Edits to a nanobody against an archaeal CRM domain-containing protein

The target was a CRM domain-containing protein from Archaea: MMKAPLHIIKYAKNRDLLVSLRIGKEGVTDSLIKELDAQLRSKNIIKLKANKQILASSEQRNTVFLDLANSTNSSLIFQRGNVAVYWRPK

The starting nanobody, numbered sequentially along its chain, was: QVQLQESGGGLVQAGGSLRLSCAASGSIADSKIMTWYRQAPGKQREWVATMISDGRTRYASSVEGRFTLSRDNAKNTVYLQMNSLKPEDTAVYYCNLLDSWNPYWGQGTQVTVSS

In silico complex, binder last:
């Protein structure tokens, strides 16, 4: 995994980057993994939001987001609560 | 619920091989993401390798070409074949299976590579 440049990290944090993918009640599904991979192929920065009423544990939530990054060969460059930003260079 | 049991760790000389196993009580074919992590003393847990439900695999650059994931659905077991081991590979190796929202963890297996 490449480290994201500082300007990419800044863009992920402080821009009104729109959420383009959501994790629903069913959690991580094969279709979700495929969709995130497809969006990352089209755009190298993707903002994802898990719908609320998810896991109580921050460790459990972080594990889910990290596993999703690893399954799509991408980097988890920002996470706050139920929001995660993924980066995959070309 | 899924229970995981890792095995196959041990002491090996540099250049040697080990095969780790992660046996699951439920079907691994239904798990969305299977990941090996490792943690050396005093360091953060590190991603090693990931297999998704369709069989595709990804590896950390530090292990690519040396480690290979495979699975045996009949035995509900995932394997990590570790070849050309280096002292830097010394760590506790953890199996993680993610099914929907539910991450399951094994207890870990120690791998020690002597120079």
């Amino acid at each position: 995994m490449m480290k994201a440049p500082l300007h990419i990290i800044k863009y992920a944090k402080n821009r009104d980057l729109l959420v383009s993918l959501r994790i629903g009640k069913e959690g991580v599904t094969d279709s979700l993994i495929k969709e995130l991979d497809a969006q990352l192929r089209s755009k190298n920065i993707i903002k994802l939001k898990a719908n609320k009423q998810i896991l109580a544990s921050s460790e459990q939530r972080n594990t889910v987001f990290l596993d999703l990054a690893n399954s799509t060969n991408s980097s988890l460059i920002f996470q706050r609560g139920n929001v995660a930003v993924y980066w995959r260079p070309k | 619920q899924v229970q995981l049991q890792e095995s196959g760790g041990g002491l090996v000389q540099a250049g040697g091989s080990l095969r780790l196993s992660c046996a699951a009580s439920g079907s691994i074919a239904d798990s969305k993401i299977m990941t090996w992590y490792r943690q050396a003393p005093g360091k953060q847990r590190e991603w090693v390798a990931t297999m998704i439900s369709d069989g595709r695999t990804r590896y950390a650059s530090s292990v690519e070409g040396r480690f290979t994931l495979s699975r045996d659905n009949a035995k509900n077991t995932v394997y990590l074949q570790m070849n050309s081991l280096k002292p830097e590979d010394t760590a506790v190796y953890y199996c993680n299976l993610l099914d929907s929202w539910n991450p399951y963890w094994g207890q870990g297996t120690q791998v020690t590579v002597s120079s």

All structures and changes in binding were computed predictions, and none was checked by experiment.

The first variant carried Trp101Tyr in CDR3. In the starting design, which served as the template, the tryptophan lay against target Ile23, Gly27, Ala50, Ile54, Leu55 and Val64 and hydrogen-bonded to the backbone of target Gly24 and Lys25. The edit was predicted to destabilize the complex greatly, and the variant could not be placed reliably. A ring bearing a hydroxyl may have suited this largely nonpolar patch poorly.

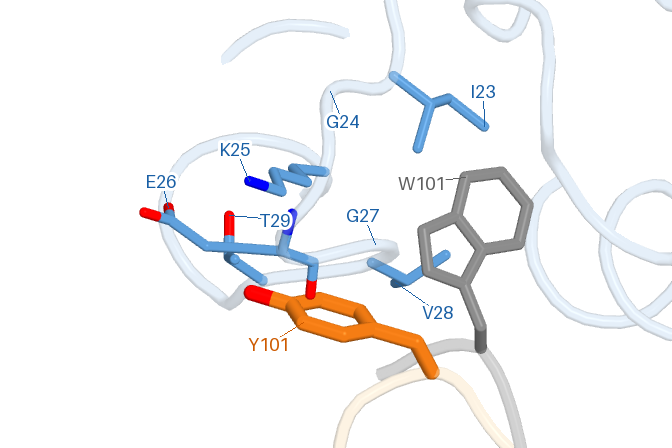
Trp101Tyr is laid onto the template's pose near target Ile23 through Thr29, with the old side chain gray, the new one orange and target residues blue. Throughout, dashed lines are the polar contacts of just the one model drawn; the text counts only contacts that most of the models share.

Ser53Asn and Arg58Asn were made together in CDR2, where the serine hydrogen-bonded to target Asp30 and the arginine rested on target Asn73. The pair was predicted to stabilize the complex and became the template. Asn53 kept the bond to Asp30, while Asn58 retained the Asn73 contact and added hydrogen bonds to the backbone of target Asn70 and Ser71. A short amide suits exposed helix backbone, which may explain the gain, although this variant could not separate the edits.

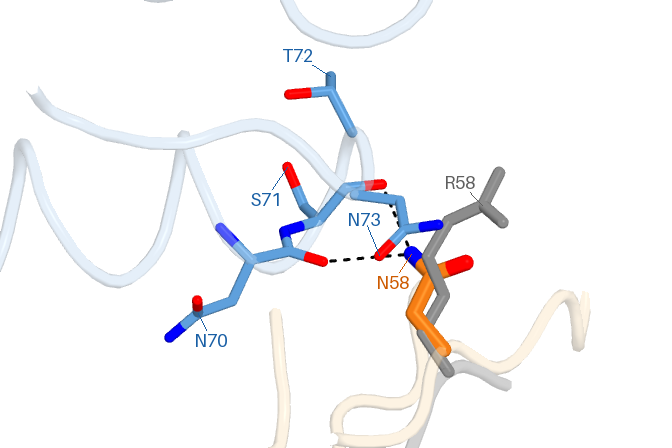
Arg58Asn is shown beside target Asn70, Ser71, Thr72 and Asn73.

Next, Ser31Glu in CDR1 was combined with Trp101His. The serine touched target Thr29 and bonded to the backbone of target Asp30, and the tryptophan now covered target Ile23, Glu26, Gly27 and Ile54. A large destabilization was predicted, with no dependable binding geometry. Either a carboxylate near Asp30 or a polar ring on the nonpolar patch could have been responsible.

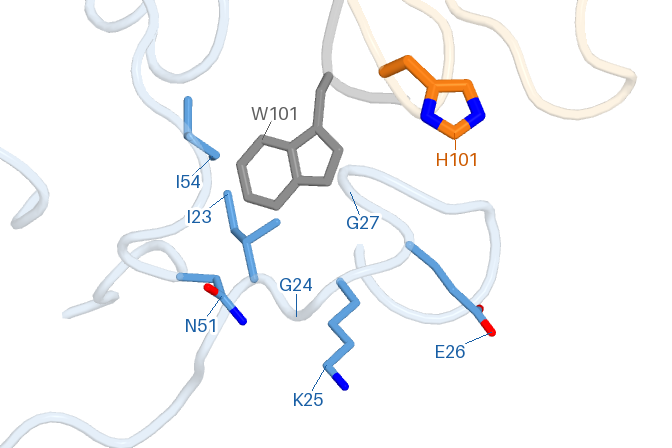
Trp101His is overlaid on the template's pose near target Ile23, Glu26, Gly27 and Ile54.

Ile52Phe and Asn58Arg altered the CDR2 residues that leaned on target Ser71 and bonded to the backbone there. Together they were predicted to destabilize the complex severely, leaving its arrangement uncertain. The ring may have crowded the helix while the arginine gave up the amide's hydrogen bonds.

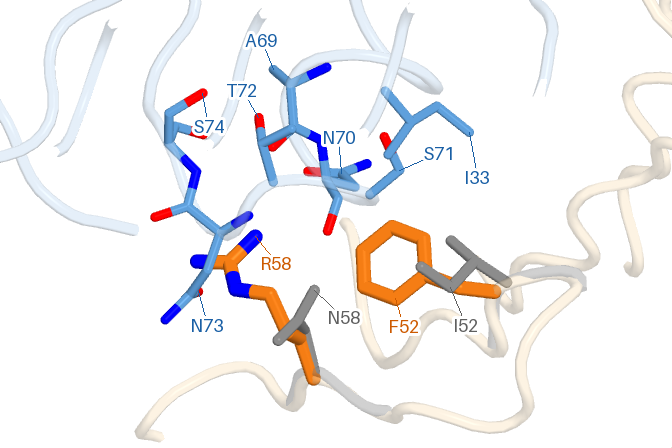
Ile52Phe and Asn58Arg are laid onto the template's pose beside target Ile33 and Asn70 through Asn73.

Ser100Arg changed a CDR3 residue that bonded to the backbone of target Glu26 and paired, main chain to main chain, with target Val28. Predicted stability was essentially unchanged, and the template was kept. Arginine lost the Glu26 bond but preserved the Val28 pairing, which needs no particular side chain and was probably the more important interaction.

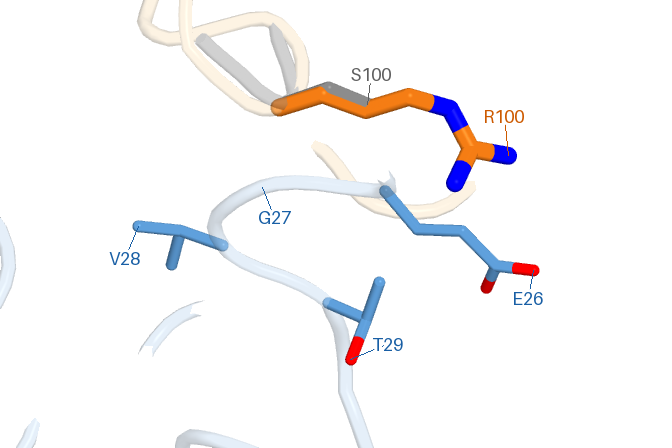
Ser100Arg is shown with target Glu26, Gly27, Val28 and Thr29.

Another variant joined Arg56Tyr in CDR2 with Asn96Gln in CDR3. The arginine bonded to the backbone of target Ser71, whereas the asparagine only grazed target Thr63 and Asp67. The pair was predicted neither to stabilize nor to destabilize the complex appreciably, and was not adopted. Tyr56 rested on Ser71 and the longer Gln96 bonded to Asp67, but binder Ile33 and Thr50 left Ser71, and binder Tyr37 lost its bond to target Asn70. Gains and losses apparently cancelled.

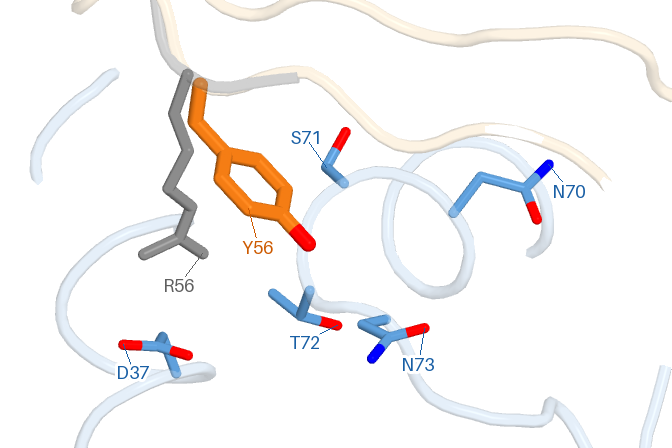
Arg56Tyr is shown near target Asp37, Asn70, Ser71 and Asn73.

Leu98Lys replaced a CDR3 leucine seated against target Val28, Val64 and Asp67. The complex was predicted to be greatly destabilized, and no trustworthy placement emerged. Although Asp67 offered an opposite charge, burying an ammonium group beside the valines was probably too costly.

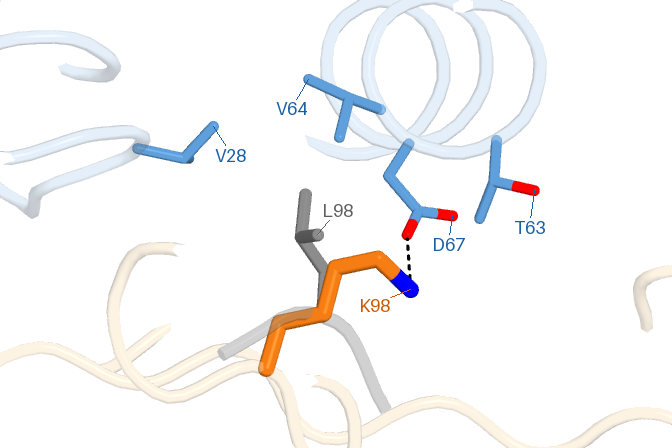
Leu98Lys is shown among target Val28, Thr63, Val64 and Asp67.

Ile52Phe was then made alone, at the contact with target Ser71. It was predicted to destabilize the complex sharply, and the binding geometry was unresolved. This edit was therefore sufficient for a loss like that of the earlier pair, perhaps because a rigid ring could not fit where the branched isoleucine met the helix.

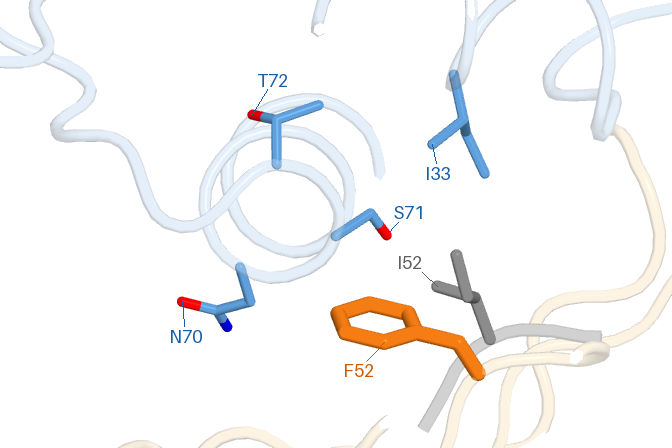
Ile52Phe is shown beside target Ile33, Asn70, Ser71 and Thr72.

Leu98Tyr returned to the leucine lying against target Val28, Val64 and Asp67. The prediction was a large destabilization. Tyrosine kept those neighbors and even hydrogen-bonded to Asp67, but binder Ile33 lost target Ser71, Trp101 lost its bond to target Lys25, and Pro103 lost target Gln60. The larger ring seems to have pushed the surrounding interface out of place, at a cost the new bond could not repay.

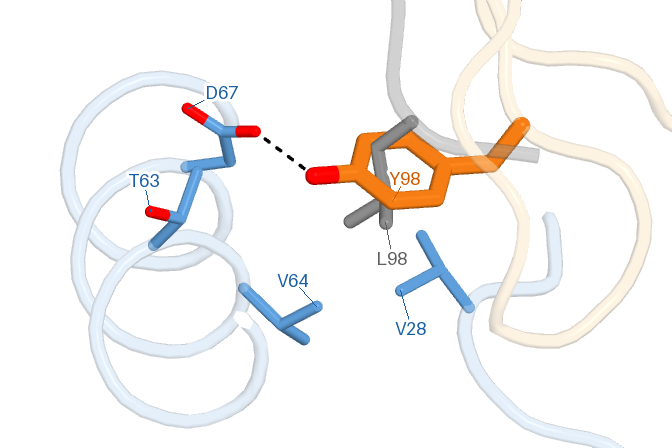
Leu98Tyr is shown among target Val28, Thr63, Val64 and Asp67.

Asn58Arg, on its own, exchanged the amide bonded to the backbone of target Asn70 and Ser71 for the original arginine. This was predicted to destabilize the complex. Arginine touched target Ser71 and Asn73 but made no backbone hydrogen bonds. Because Asn53 was still present, the comparison pointed to Asn58 as a source of the earlier gain.

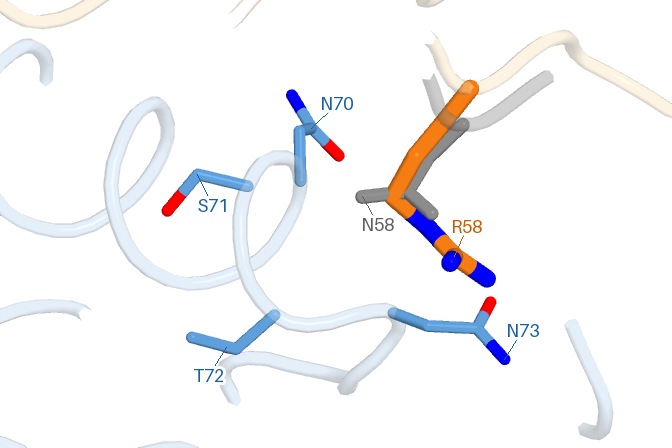
Asn58Arg is shown beside target Asn70, Ser71, Thr72 and Asn73.

Thr50Arg in CDR2 was paired with Asn96Leu. The threonine sat against target Asn70 and Ser71, and the asparagine lay just within reach of target Thr63 and Asp67. A large destabilization was predicted. Arg50 hydrogen-bonded to Ser71 and Leu96 merely brushed Thr63, while binder Ile33 lost target Ile33 and Ser71, and binder Tyr37 lost its bond to Asp67. Despite some added CDR3 contacts, the long arginine or the nonpolar leucine probably disturbed the fit along the helix.

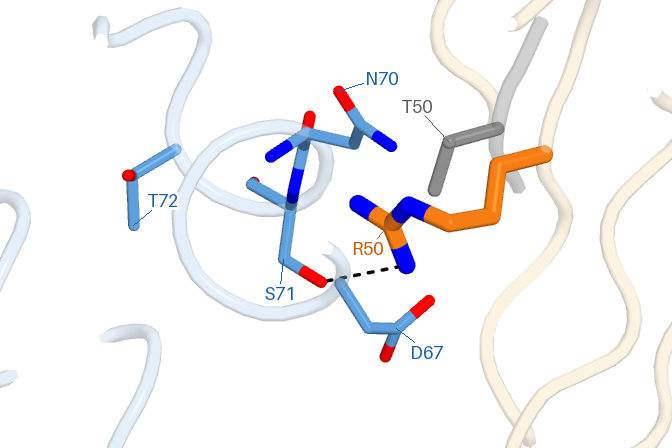
Thr50Arg is shown near target Asp67, Asn70, Ser71 and Thr72.

Thr50Tyr and Ser100Tyr replaced the small residues that met target Asn70 and Ser71 and target Glu26 and Val28, respectively. The combination was predicted to destabilize the complex greatly and gave no credible arrangement. Since position 100 had accepted arginine, crowding at position 50 was a plausible cause, but neither tyrosine was tested alone.

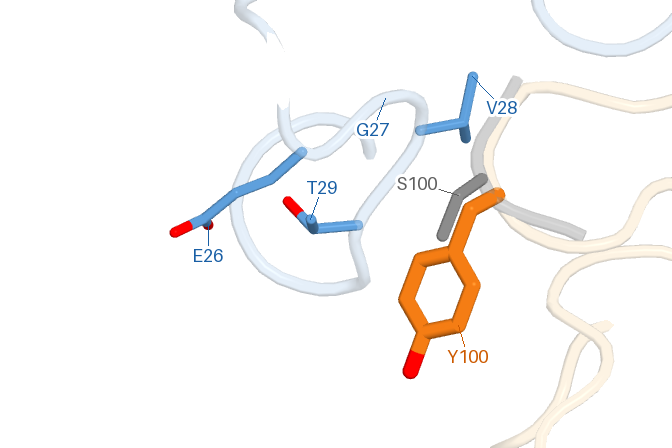
Ser100Tyr is shown with target Glu26, Gly27, Val28 and Thr29.

Ser31Ala and Pro103Gln changed the serine at target Thr29 and Asp30 and a CDR3 proline resting on target Gln60, Thr63 and Val64. Severe destabilization was predicted, and the binder's position was left in doubt. Alanine lacks a hydrogen-bonding hydroxyl, and glutamine lacks the ring that restrains the loop, so either loss could have mattered.

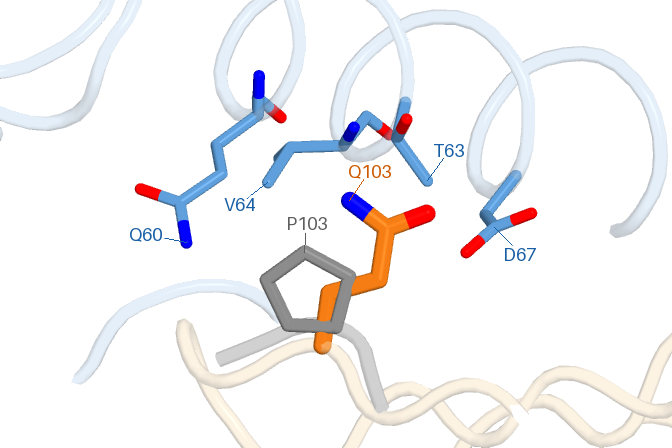
Pro103Gln is overlaid on the template's pose near target Gln60, Thr63, Val64 and Asp67.

Trp101Val replaced the ring that covered target Ile23, Glu26, Gly27 and Ile54 and bonded to the backbone of target Lys25. The edit was predicted to stabilize the complex, and this variant became the template. Valine touched target Leu55 and bonded through its main chain to target Gln60, which binder Pro103 no longer reached. The shrunken set of contacts did not explain the gain. A compact nonpolar residue may simply have fitted with less strain than tryptophan, while avoiding the polar rings of tyrosine and histidine.

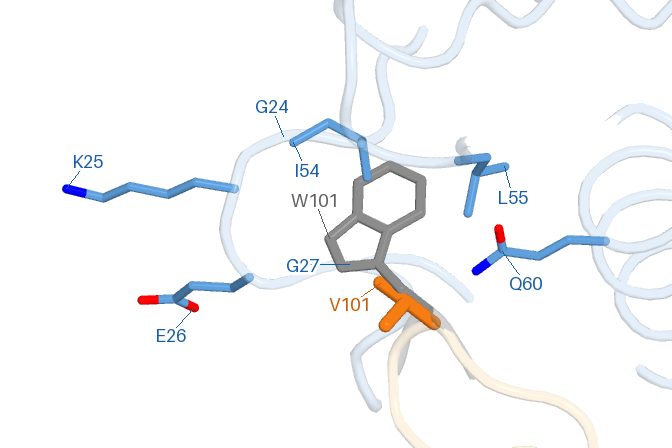
Trp101Val is shown near target Lys25, Glu26, Gly27, Ile54, Leu55 and Gln60.

Arg56Trp was combined with Asn58Arg. Arg56 now only skimmed target Lys34 and Asp37, while Asn58 still bonded to the backbone of target Asn70 and Ser71. The complex was predicted to be destabilized. Trp56 lay on target Ile33, Lys34 and Asp37, and salt bridges joined Arg58 to Asp37 and binder Asp54 to Lys34. However, Arg58 lost the backbone bonds and approached the like charge of target Arg88, and binder Ile33, Thr50 and Ile52 lost contacts at Asn70 or Ser71. The new interactions apparently could not make up for that looser fit.

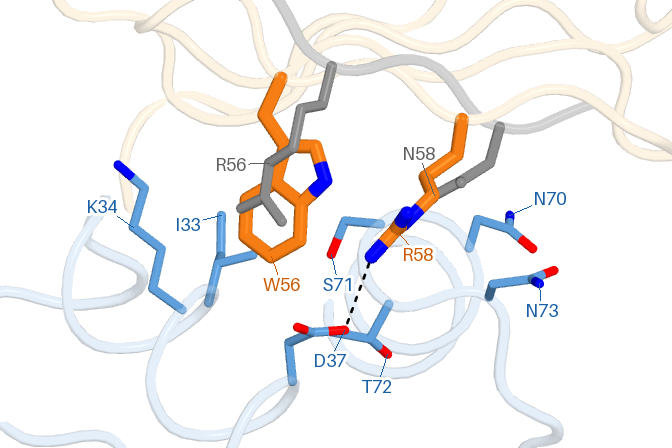
Arg56Trp and Asn58Arg are shown near target Ile33, Lys34, Asp37 and Asn70 through Asn73.

Ile52Glu and Ser100Arg changed the isoleucine against target Ile33 and Ser71 and the serine at target Gly27 and Val28. They were predicted to destabilize the complex strongly. Arg100 kept the Val28 pairing and formed a salt bridge with target Glu26, but Glu52 retained only Ser71. Binder Lys32 also lost Val28, and binder Ile33 lost target Asp67 and Leu68. As Ser100Arg had been neutral in the previous template, a charge at the nonpolar position 52 was the likelier cause.

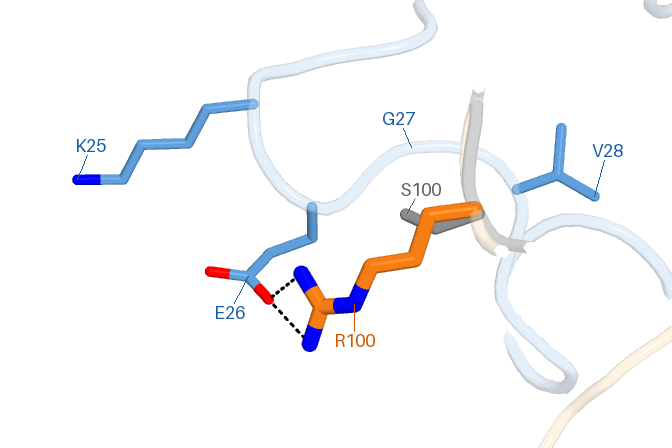
Ser100Arg is shown with target Lys25, Glu26, Gly27 and Val28.

Lys32Phe in CDR1 accompanied Leu98Lys. Both original residues touched target Val28, and the leucine also reached target Val64. The prediction was a large destabilization, without a reliable placement. Leu98Lys had done as much alone, presumably by burying a charge, so the phenylalanine's own effect remained unknown.

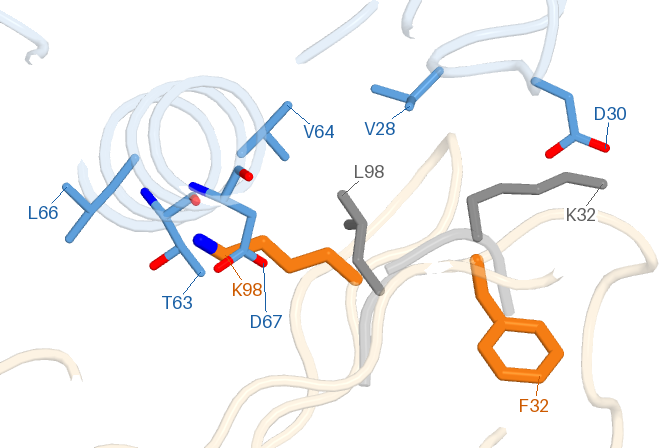
Lys32Phe and Leu98Lys are laid onto the template's pose near target Val28, Asp30, Val64 and Asp67.

Ile33Leu in CDR1 was made with Asn58Ile. The binder's isoleucine nestled among target Ile33, Asp67, Leu68 and Ser71, and the asparagine bonded to the backbone of target Asn70 and Ser71. The pair was predicted to destabilize the complex greatly. The binder shifted, neither new residue held a lasting contact, and binder Thr50 left Asn70 and Ser71. Isoleucine cannot supply an amide's hydrogen bonds, and leucine's different branching may also have spoiled the fit.

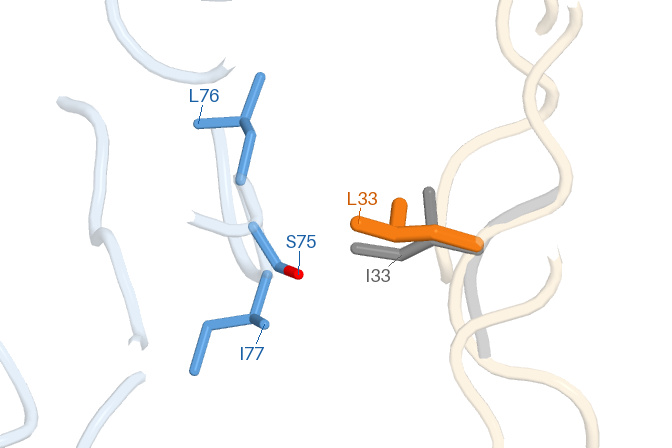
Ile33Leu is shown with the template laid onto the variant's pose, near target Ser75, Leu76 and Ile77.

The best design carried Ser53Asn, Arg58Asn and Trp101Val. Its interface was modelled with confidence, and the edits together were predicted to stabilize the complex greatly relative to the start.

Its sequence was: QVQLQESGGGLVQAGGSLRLSCAASGSIADSKIMTWYRQAPGKQREWVATMINDGRTNYASSVEGRFTLSRDNAKNTVYLQMNSLKPEDTAVYYCNLLDSVNPYWGQGTQVTVSS

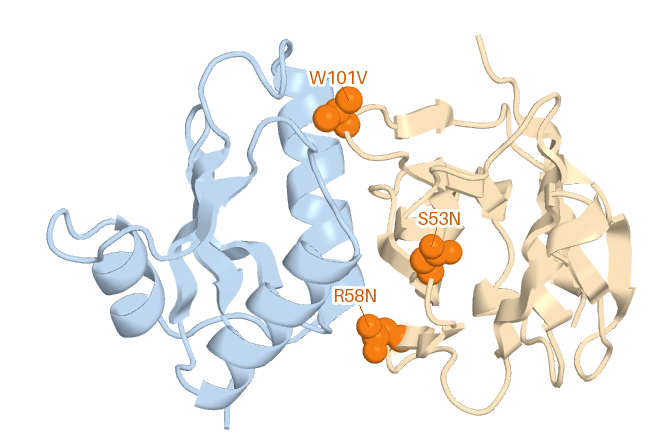
The final complex is shown with the target pale blue, the binder pale orange and the side chains that differ from the start as orange spheres.

On this target, the predictions favored a close fit along the helix from Gln60 to Thr72 and the neighboring Val28 loop. Aliphatic binder residues carried the nonpolar contacts: Ile33 against target Ile33 and Leu68, Ile52 against target Ile33 and Ser71, Leu98 against target Val28 and Val64, and a compact Val101 against target Leu55. The favored polar contacts were a short amide at position 58 for the backbone of target Asn70 and Ser71, framework Tyr37 for target Asp67 and Asn70, and the main chain of position 100 for target Val28, where the side chain could be serine or arginine. Small Thr50 and Pro103 also lined the helix, though neither was edited alone.

The predictions disfavored charges or aromatic rings at positions 52 and 98, polar rings at 101, loss of the amide at 58 and, less certainly, bulk at 50. New salt bridges and hydrogen bonds brought no predicted benefit when they came at the expense of existing contacts with the helix.